User: The target is a glutaredoxin-type arsenate reductase from unclassified Flavobacteriaceae: MEFTIYHNPRCRKSREALEYLEEKGTEYRKVKYLEDLFDKETLGNVLKKIKLNPSEIVRKNETFWKKEYASRFLTEDQILEILVKHPRLIERPIITRSDKGVLARPLENLIDFLK

The starting binder is this nanobody: QVQLQESGGGLVQPGGSLRLSCAASGRTSGSYDSSWFRQAPGKEREFVAVAYRTGGIIFYADSVQGRFTVSRDDAKNTVYLQMNSLKPEDTAVYYCAIRVLEGLFKSKGYWGQGTQVTVSS

Structure prediction before any mutation:
């Protein structure tokens, strides 16, 4: 089964994960999620695979998040909608295969996932 | 299943300090985001601060930045709001709120009953 990496080439951690997949000779498909956008269903399915809540994958140190949403008491569904609307807020990289996946922060999560 | 117990409010002179506490009991798993809000008479509730459970990220409202500090004692499951250089404008009922993850795509918000802070000569 082929792996999928949800990739941001401008992110060092995302590039490191991609390099690890290449080093191991892993067959993978690359999705640049800032260009090939999630919708609510597709992002929700990825989150189910990695077993993380929307609130657990927000890049909370982003200025935009701090200014627009930090003052609000949000549900997980509301956060999911925000991440779909503002994909730069999605933590990366995410690697999936079949019905499973990981957030490769730290990279050891990916190393363990490939074992 | 979570109860919040706020304490530390009271009457203080302008320029003084108070420390508010918010002790969480029940099934929190010890992992939650926490926020402080306040409401002055005749005004809407306003944001004061948020401390996220991961990453050490804390964000403050502009009106309290530099004067208020959030801290957390995980062993006591308690969040603190240290309020320094208090002004009459800080007079309000202060509310603690937490968000607890209760499963995949499930979280629940809990609110304290509030504690009065009065800044007056």
């Amino acid at each position: 089964m082929e792996f999928t990496i949800y990739h941001n080439p401008r992110c060092r951690k995302s590039r490191e994960a991609l390099e690890y997949l290449e080093e191991k000779g892993t067959e993978y498909r690359k999705v640049k999620y800032l260009e090939d956008l999630f919708d609510k269903e597709t992002l929700g399915n990825v989150l189910k695979k990695i077993k993380l809540n929307p609130s657990e994958i927000v890049r909370k140190n982003e200025t935009f998040w701090k200014k627009e949403y930090a003052s609000r008491f949000l549900t997980e569904d509301q956060i999911l909608e925000i991440l779909v609307k503002h994909p730069r807020l999605i933590e990366r990289p995410i690697i999936t295969r079949s019905d499973k996946g990981v957030l490769a922060r730290p990279l050891e999560n990916l190393i363990d996932f490939l074992k | 299943q979570v109860q919040l117990q706020e304490s530390g409010g009271g009457l203080v002179q302008p320029g003084g300090s108070l420390r508010l506490s918010c002790a969480a009991s029940g099934r929190t798993s010890g992992s939650y985001d926490s926020s402080w809000f306040r409401q002055a008479p005749g005004k809407e509730r306003e944001f004061v601060a948020v401390a996220y459970r991961t990453g050490g990220i804390i964000f403050y409202a502009d009106s309290v930045q530099g004067r208020f500090t959030v801290s957390r004692d995980d062993a006591k499951n308690t969040v603190y709001l240290q309020m320094n250089s208090l002004k009459p404008e800080d007079t309000a009922v202060y509310y603690c709120a937490i968000r607890v993850l209760e499963g995949l795509f499930k979280s629940k918000g809990y609110w304290g009953q509030g504690t009065q802070v009065t800044v007056s000569s």

Where do they meet?

Reply: The site spans helices and loops from about Gly44 to Glu76 of the target. The nanobody's CDR2 loop faces target Glu56, Lys60 and Trp65, its CDR3 loop reaches target Leu47, Asn53 and Phe73, and its framework lies against target Ala70, Ser71 and Phe73. Numbering is sequential along each chain, not by an antibody scheme. All structures and outcomes here come from computation, not measurement.

User: What does changing binder phenylalanine 105 to aspartate, in CDR3, do?

Reply: Predicted binding is far weaker, so the starting design remains the incumbent, the best so far. Phe105 nestles against target Gly44, Leu47, Lys48 and Pro54. Aspartate keeps the backbone hydrogen bond to target Asn53 but loses that packing, probably leaving a largely nonpolar patch uncovered.

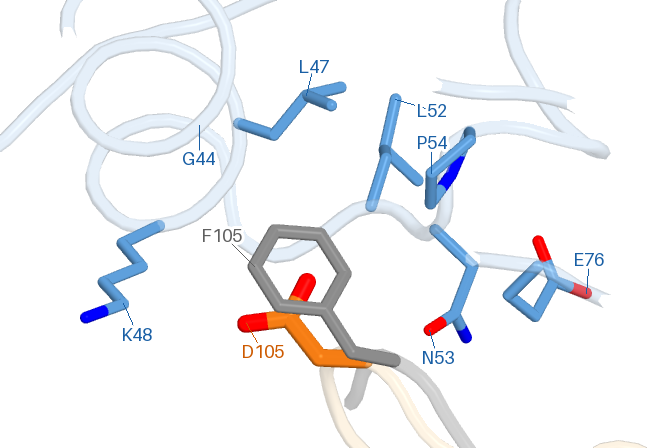
Phenylalanine 105 (gray) to aspartate (orange), with target residues including Leu47, Lys48 and Pro54 in blue. Only one of the repeated predictions is pictured each time, with dashes for its possible hydrogen bonds; a bond that most other predictions lack is treated as absent in the text.

User: And glycine 109 to glutamate, also in CDR3?

Reply: Predicted binding is about the same, and glycine stays. Gly109 only grazes target Phe73, whereas glutamate rests against the ring. Binder Asp33 also gains a salt bridge to target Lys60, yet the added contacts bring no clear benefit.

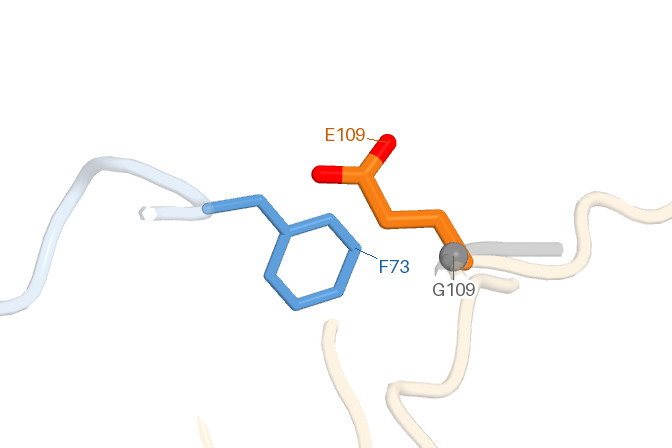
Glycine 109 to glutamate, beside target Phe73.

User: What about tyrosine 52 to serine, in CDR2?

Reply: This variant is predicted to bind far worse. Tyr52 lies against target Lys60 and hydrogen-bonds to target Trp65, while serine makes no lasting contact. It has a hydroxyl too, but seems too short to reach.

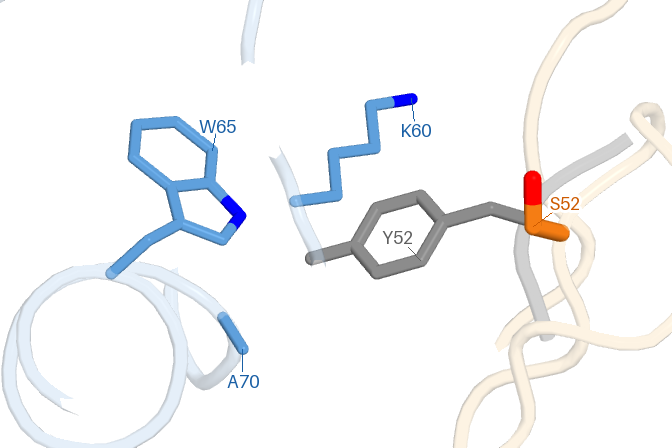
Tyrosine 52 to serine, with target Lys60, Trp65 and Ala70.

User: And tyrosine 52 to leucine?

Reply: Predicted binding is again far weaker, so tyrosine stays. No reliable bound arrangement emerges, leaving the new contacts unknown. Leucine lacks both the flat ring and the hydroxyl, which may be what target Lys60 and Trp65 require.

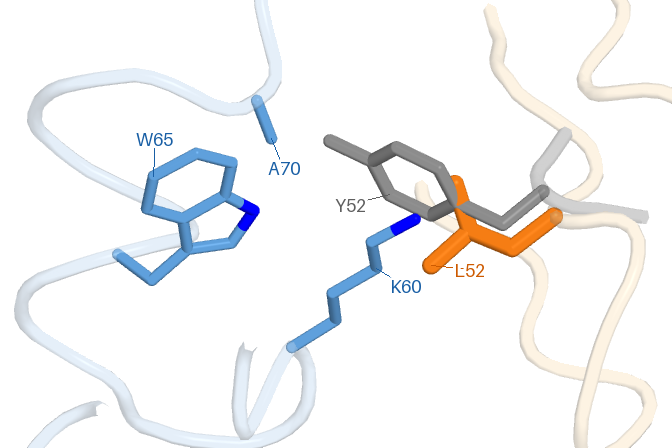
Tyrosine 52 to leucine, with target Lys60, Trp65 and Ala70.

User: How does the neighbouring change, arginine 53 to tyrosine, fare?

Reply: It is predicted to bind about as well, and is not kept. Arginine's salt bridge to target Glu56 gives way to a hydrogen bond and packing with the same residue, plausibly an even trade.

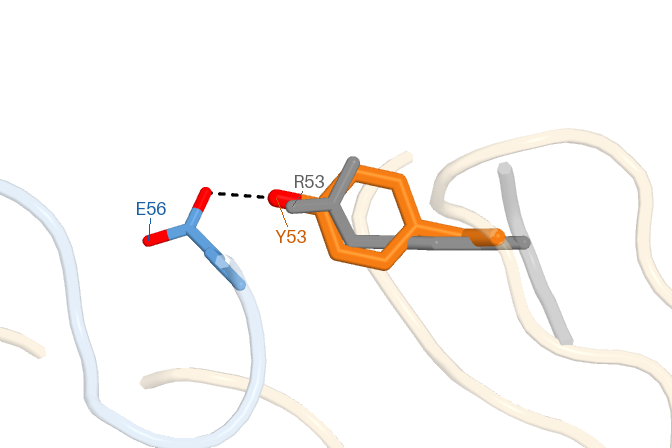
Arginine 53 to tyrosine, beside target Glu56.

User: What happens with arginine 99 to glutamine, in CDR3?

Reply: Predicted binding is stronger, and this becomes the incumbent. Both side chains lean on target Phe73 and hydrogen-bond to the backbone of target Leu74, so the local contacts do not explain the gain. Elsewhere, binder Phe59 picks up contact with target Lys60.

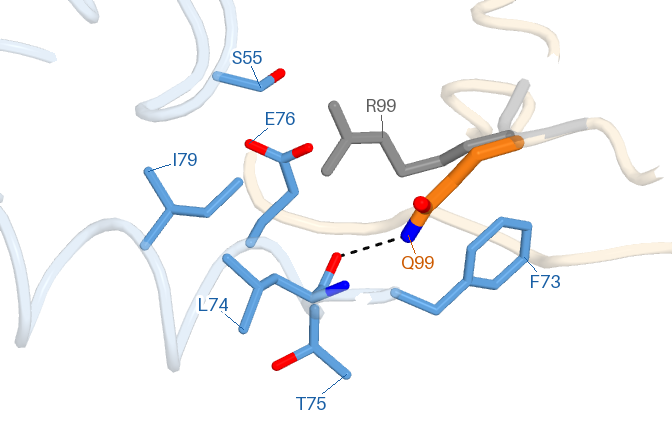
Arginine 99 to glutamine, with target Phe73, Leu74 and their neighbours.

User: And phenylalanine 59 to tyrosine, in CDR2?

Reply: The design is predicted to bind better, so Tyr59 is carried forward with Gln99. The ring still sits on target Lys66 and Ala70, but packing against target Lys60 is replaced by a hydrogen bond to its backbone. The added hydroxyl probably supplies that bond, anchoring a ring that already fits. Binder Val50 also comes to touch target Ala70.

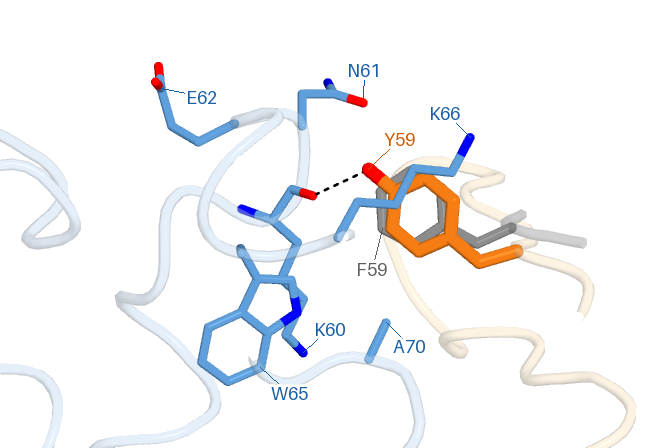
Phenylalanine 59 to tyrosine, among target residues including Lys60, Lys66 and Ala70.

User: What about threonine 54 to serine, in the same loop?

Reply: Predicted binding is essentially unchanged, and threonine stays. Neither residue holds a contact with the target, so the lost methyl group presumably matters little.

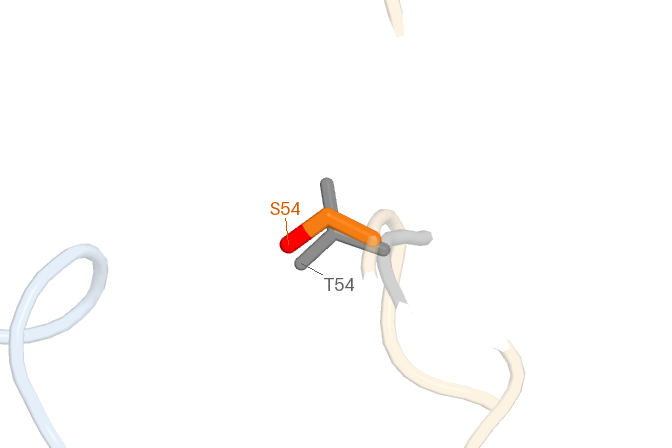
Threonine 54 to serine, with no target residue near enough to draw.

User: And tyrosine 59 to serine?

Reply: It is predicted to bind worse than the incumbent, which keeps Tyr59. Serine loses the bond to the target's Lys60 backbone and only brushes target Lys66 and Ala70. A hydroxyl here apparently needs the ring to position it and supply packing.

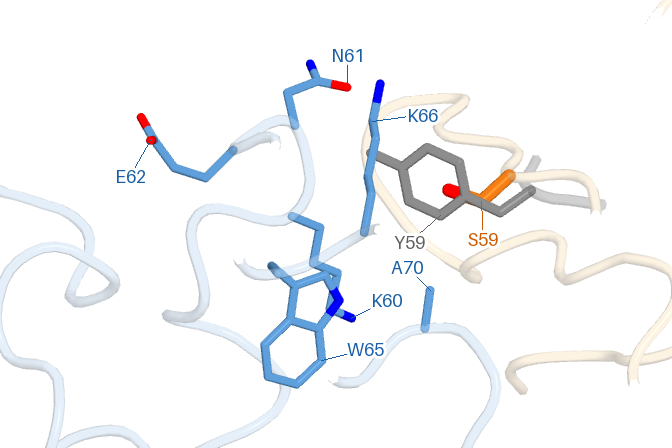
Tyrosine 59 to serine, among target residues including Lys60, Lys66 and Ala70.

User: What does serine 107 to aspartate do, in CDR3?

Reply: Predicted binding is stronger, and Asp107 joins the incumbent. Serine simply rests against target Glu76. Aspartate keeps that contact, hydrogen-bonds to the same residue's backbone and reaches target Thr75. Placing two acids together looks unfavourable, but a carboxylate can accept a bond from a backbone NH, which may outweigh the repulsion. Meanwhile, binder Phe37 gains contact with target Phe73, and binder Gln99 loses its bond to target Leu74.

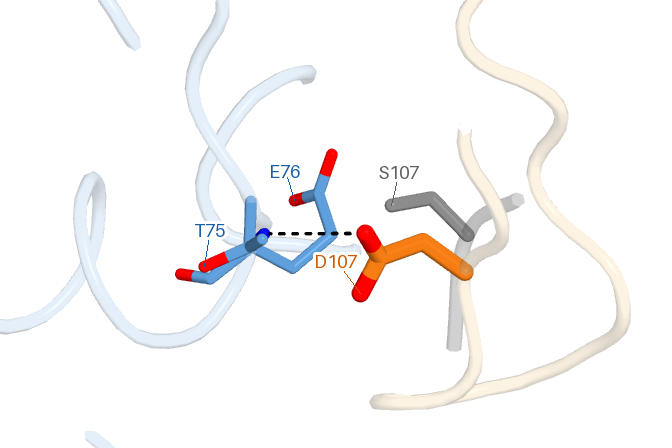
Serine 107 to aspartate, with target Thr75 and Glu76.

User: And isoleucine 98 to glutamate, in that loop?

Reply: The prediction hardly moves, so isoleucine stays. Either residue merely skims target Phe73. Binder Asp107 slips off target Thr75 and brings its charge near target Glu76, without a clear net cost.

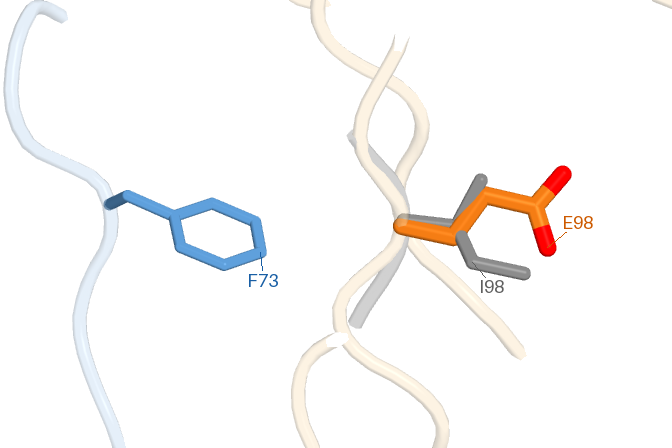
Isoleucine 98 to glutamate, near target Phe73.

User: What does a trial of threonine 54 to serine give on this incumbent?

Reply: Predicted binding is level once more, and the change is not kept. Both side chains still lack a stable contact with the target.

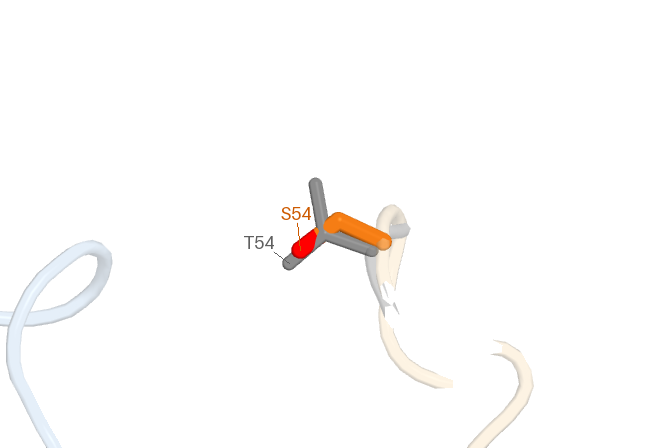
Threonine 54 to serine, with no target residue within drawing range.

User: And changing glutamine 99 back to arginine?

Reply: The two are predicted to bind about equally, so Gln99 stays. Glutamine now only packs against target Phe73, while arginine also touches target Leu74 and Thr75 and restores the backbone hydrogen bond. Glutamine's earlier advantage may therefore depend on the surrounding residues.

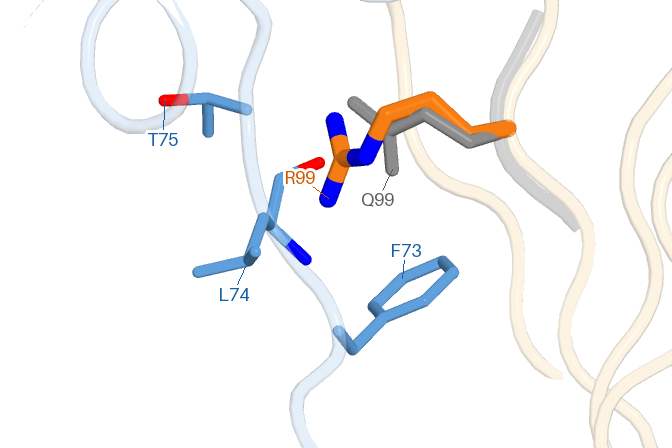
Glutamine 99 to arginine, with target Phe73, Leu74 and Thr75.

User: What about tyrosine 52 to lysine?

Reply: Predicted binding is far weaker, and tyrosine is retained. Lysine gives up the contacts with target Lys60 and Trp65 and scarcely reaches target Ala70 and Arg72. Binder Phe47, Ile57 and Leu101 lose contacts too. Its positive charge may not help, but neutral serine and leucine also fare badly, so losing tyrosine's fit is the likelier common cause.

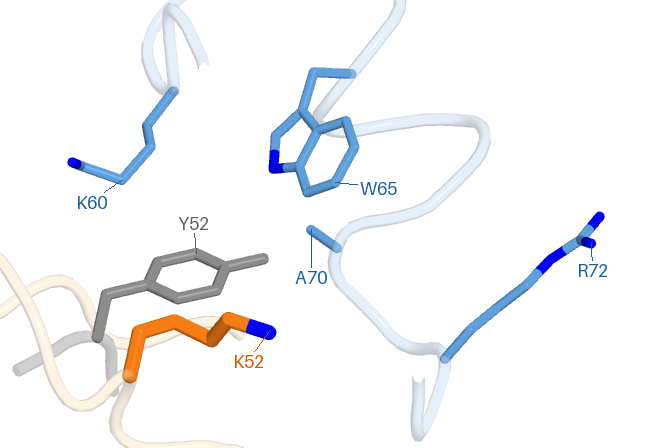
Tyrosine 52 to lysine, with target Lys60, Trp65, Ala70 and Arg72.

User: And leucine 101 to glutamate, in CDR3?

Reply: That design is predicted to bind much worse, so leucine stays. Leu101 fits against target Asn53, Glu56 and Glu76. Glutamate gains a hydrogen bond to that asparagine, but loses the packing and puts a negative charge near target Glu56. Repulsion and lost packing probably both contribute.

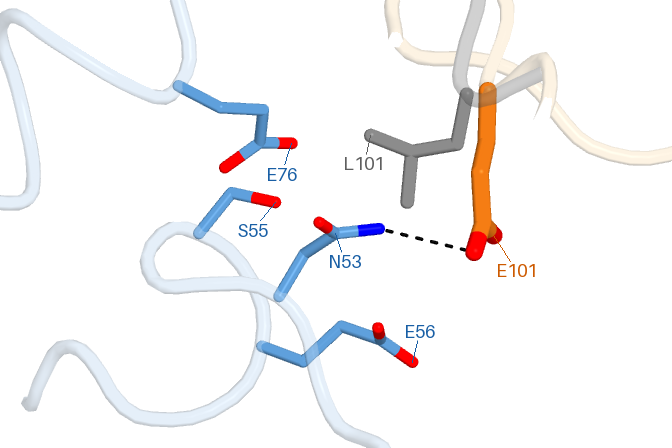
Leucine 101 to glutamate, with target Asn53, Ser55, Glu56 and Glu76.

User: How does phenylalanine 105 to asparagine fare?

Reply: Predicted binding is weaker, and the incumbent stands. Like aspartate, asparagine preserves the backbone bond to target Asn53 but vacates the patch around target Leu47 and Pro54. Neighbouring binder Leu104 loses some packing as well. Since asparagine is neutral, charge alone is unlikely to explain the losses at this position; the missing ring fits both.

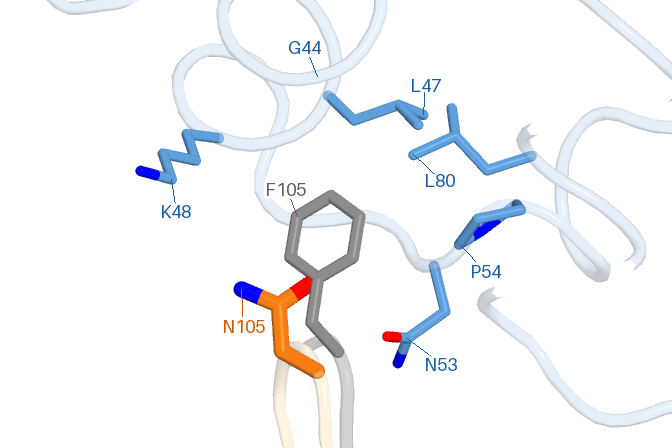
Phenylalanine 105 to asparagine, with target residues including Leu47, Asn53 and Pro54.

User: Which design is best overall?

Reply: It combines arginine 99 to glutamine, phenylalanine 59 to tyrosine and serine 107 to aspartate. It is predicted to bind far better than the start, with a confidently modelled interface. Its sequence is: QVQLQESGGGLVQPGGSLRLSCAASGRTSGSYDSSWFRQAPGKEREFVAVAYRTGGIIYYADSVQGRFTVSRDDAKNTVYLQMNSLKPEDTAVYYCAIQVLEGLFKDKGYWGQGTQVTVSS

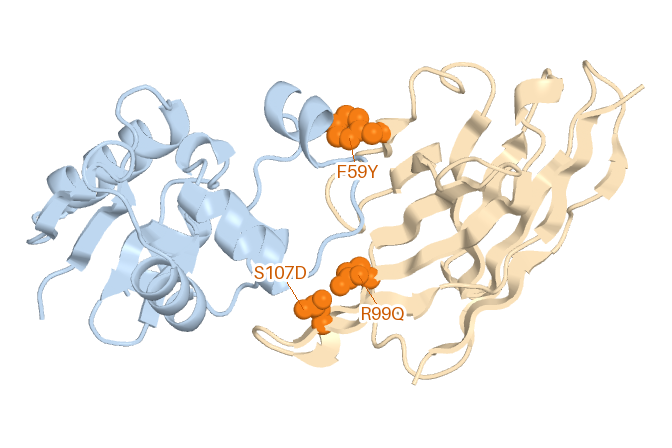
The final complex, with the target pale blue, the binder pale orange and the changed side chains as orange spheres.

User: What does this target want from a binder?

Reply: The predictions favour three well-seated rings on the binder: Tyr52 at target Lys60 and Trp65, Phe105 on the patch around target Leu47 and Pro54, and Tyr59 on target Lys66 and Ala70, bonding to the target's Lys60 backbone. They also favour nonpolar Leu101 beside target Glu56, and Asp107 reaching the backbone of target Glu76. The binder's framework aromatics Phe37, Phe47 and Trp111 cover target Ala70, Ser71 and Phe73, though no trial tests them.

Binder positions 53, 54, 98 and 109 tolerate the changes tried, and 99 accepts glutamine or arginine in the final setting. The predictions argue against replacing Tyr52, putting small polar residues at 59 or 105, or placing an acid at 101. Extra contacts alone do not guarantee stronger predicted binding.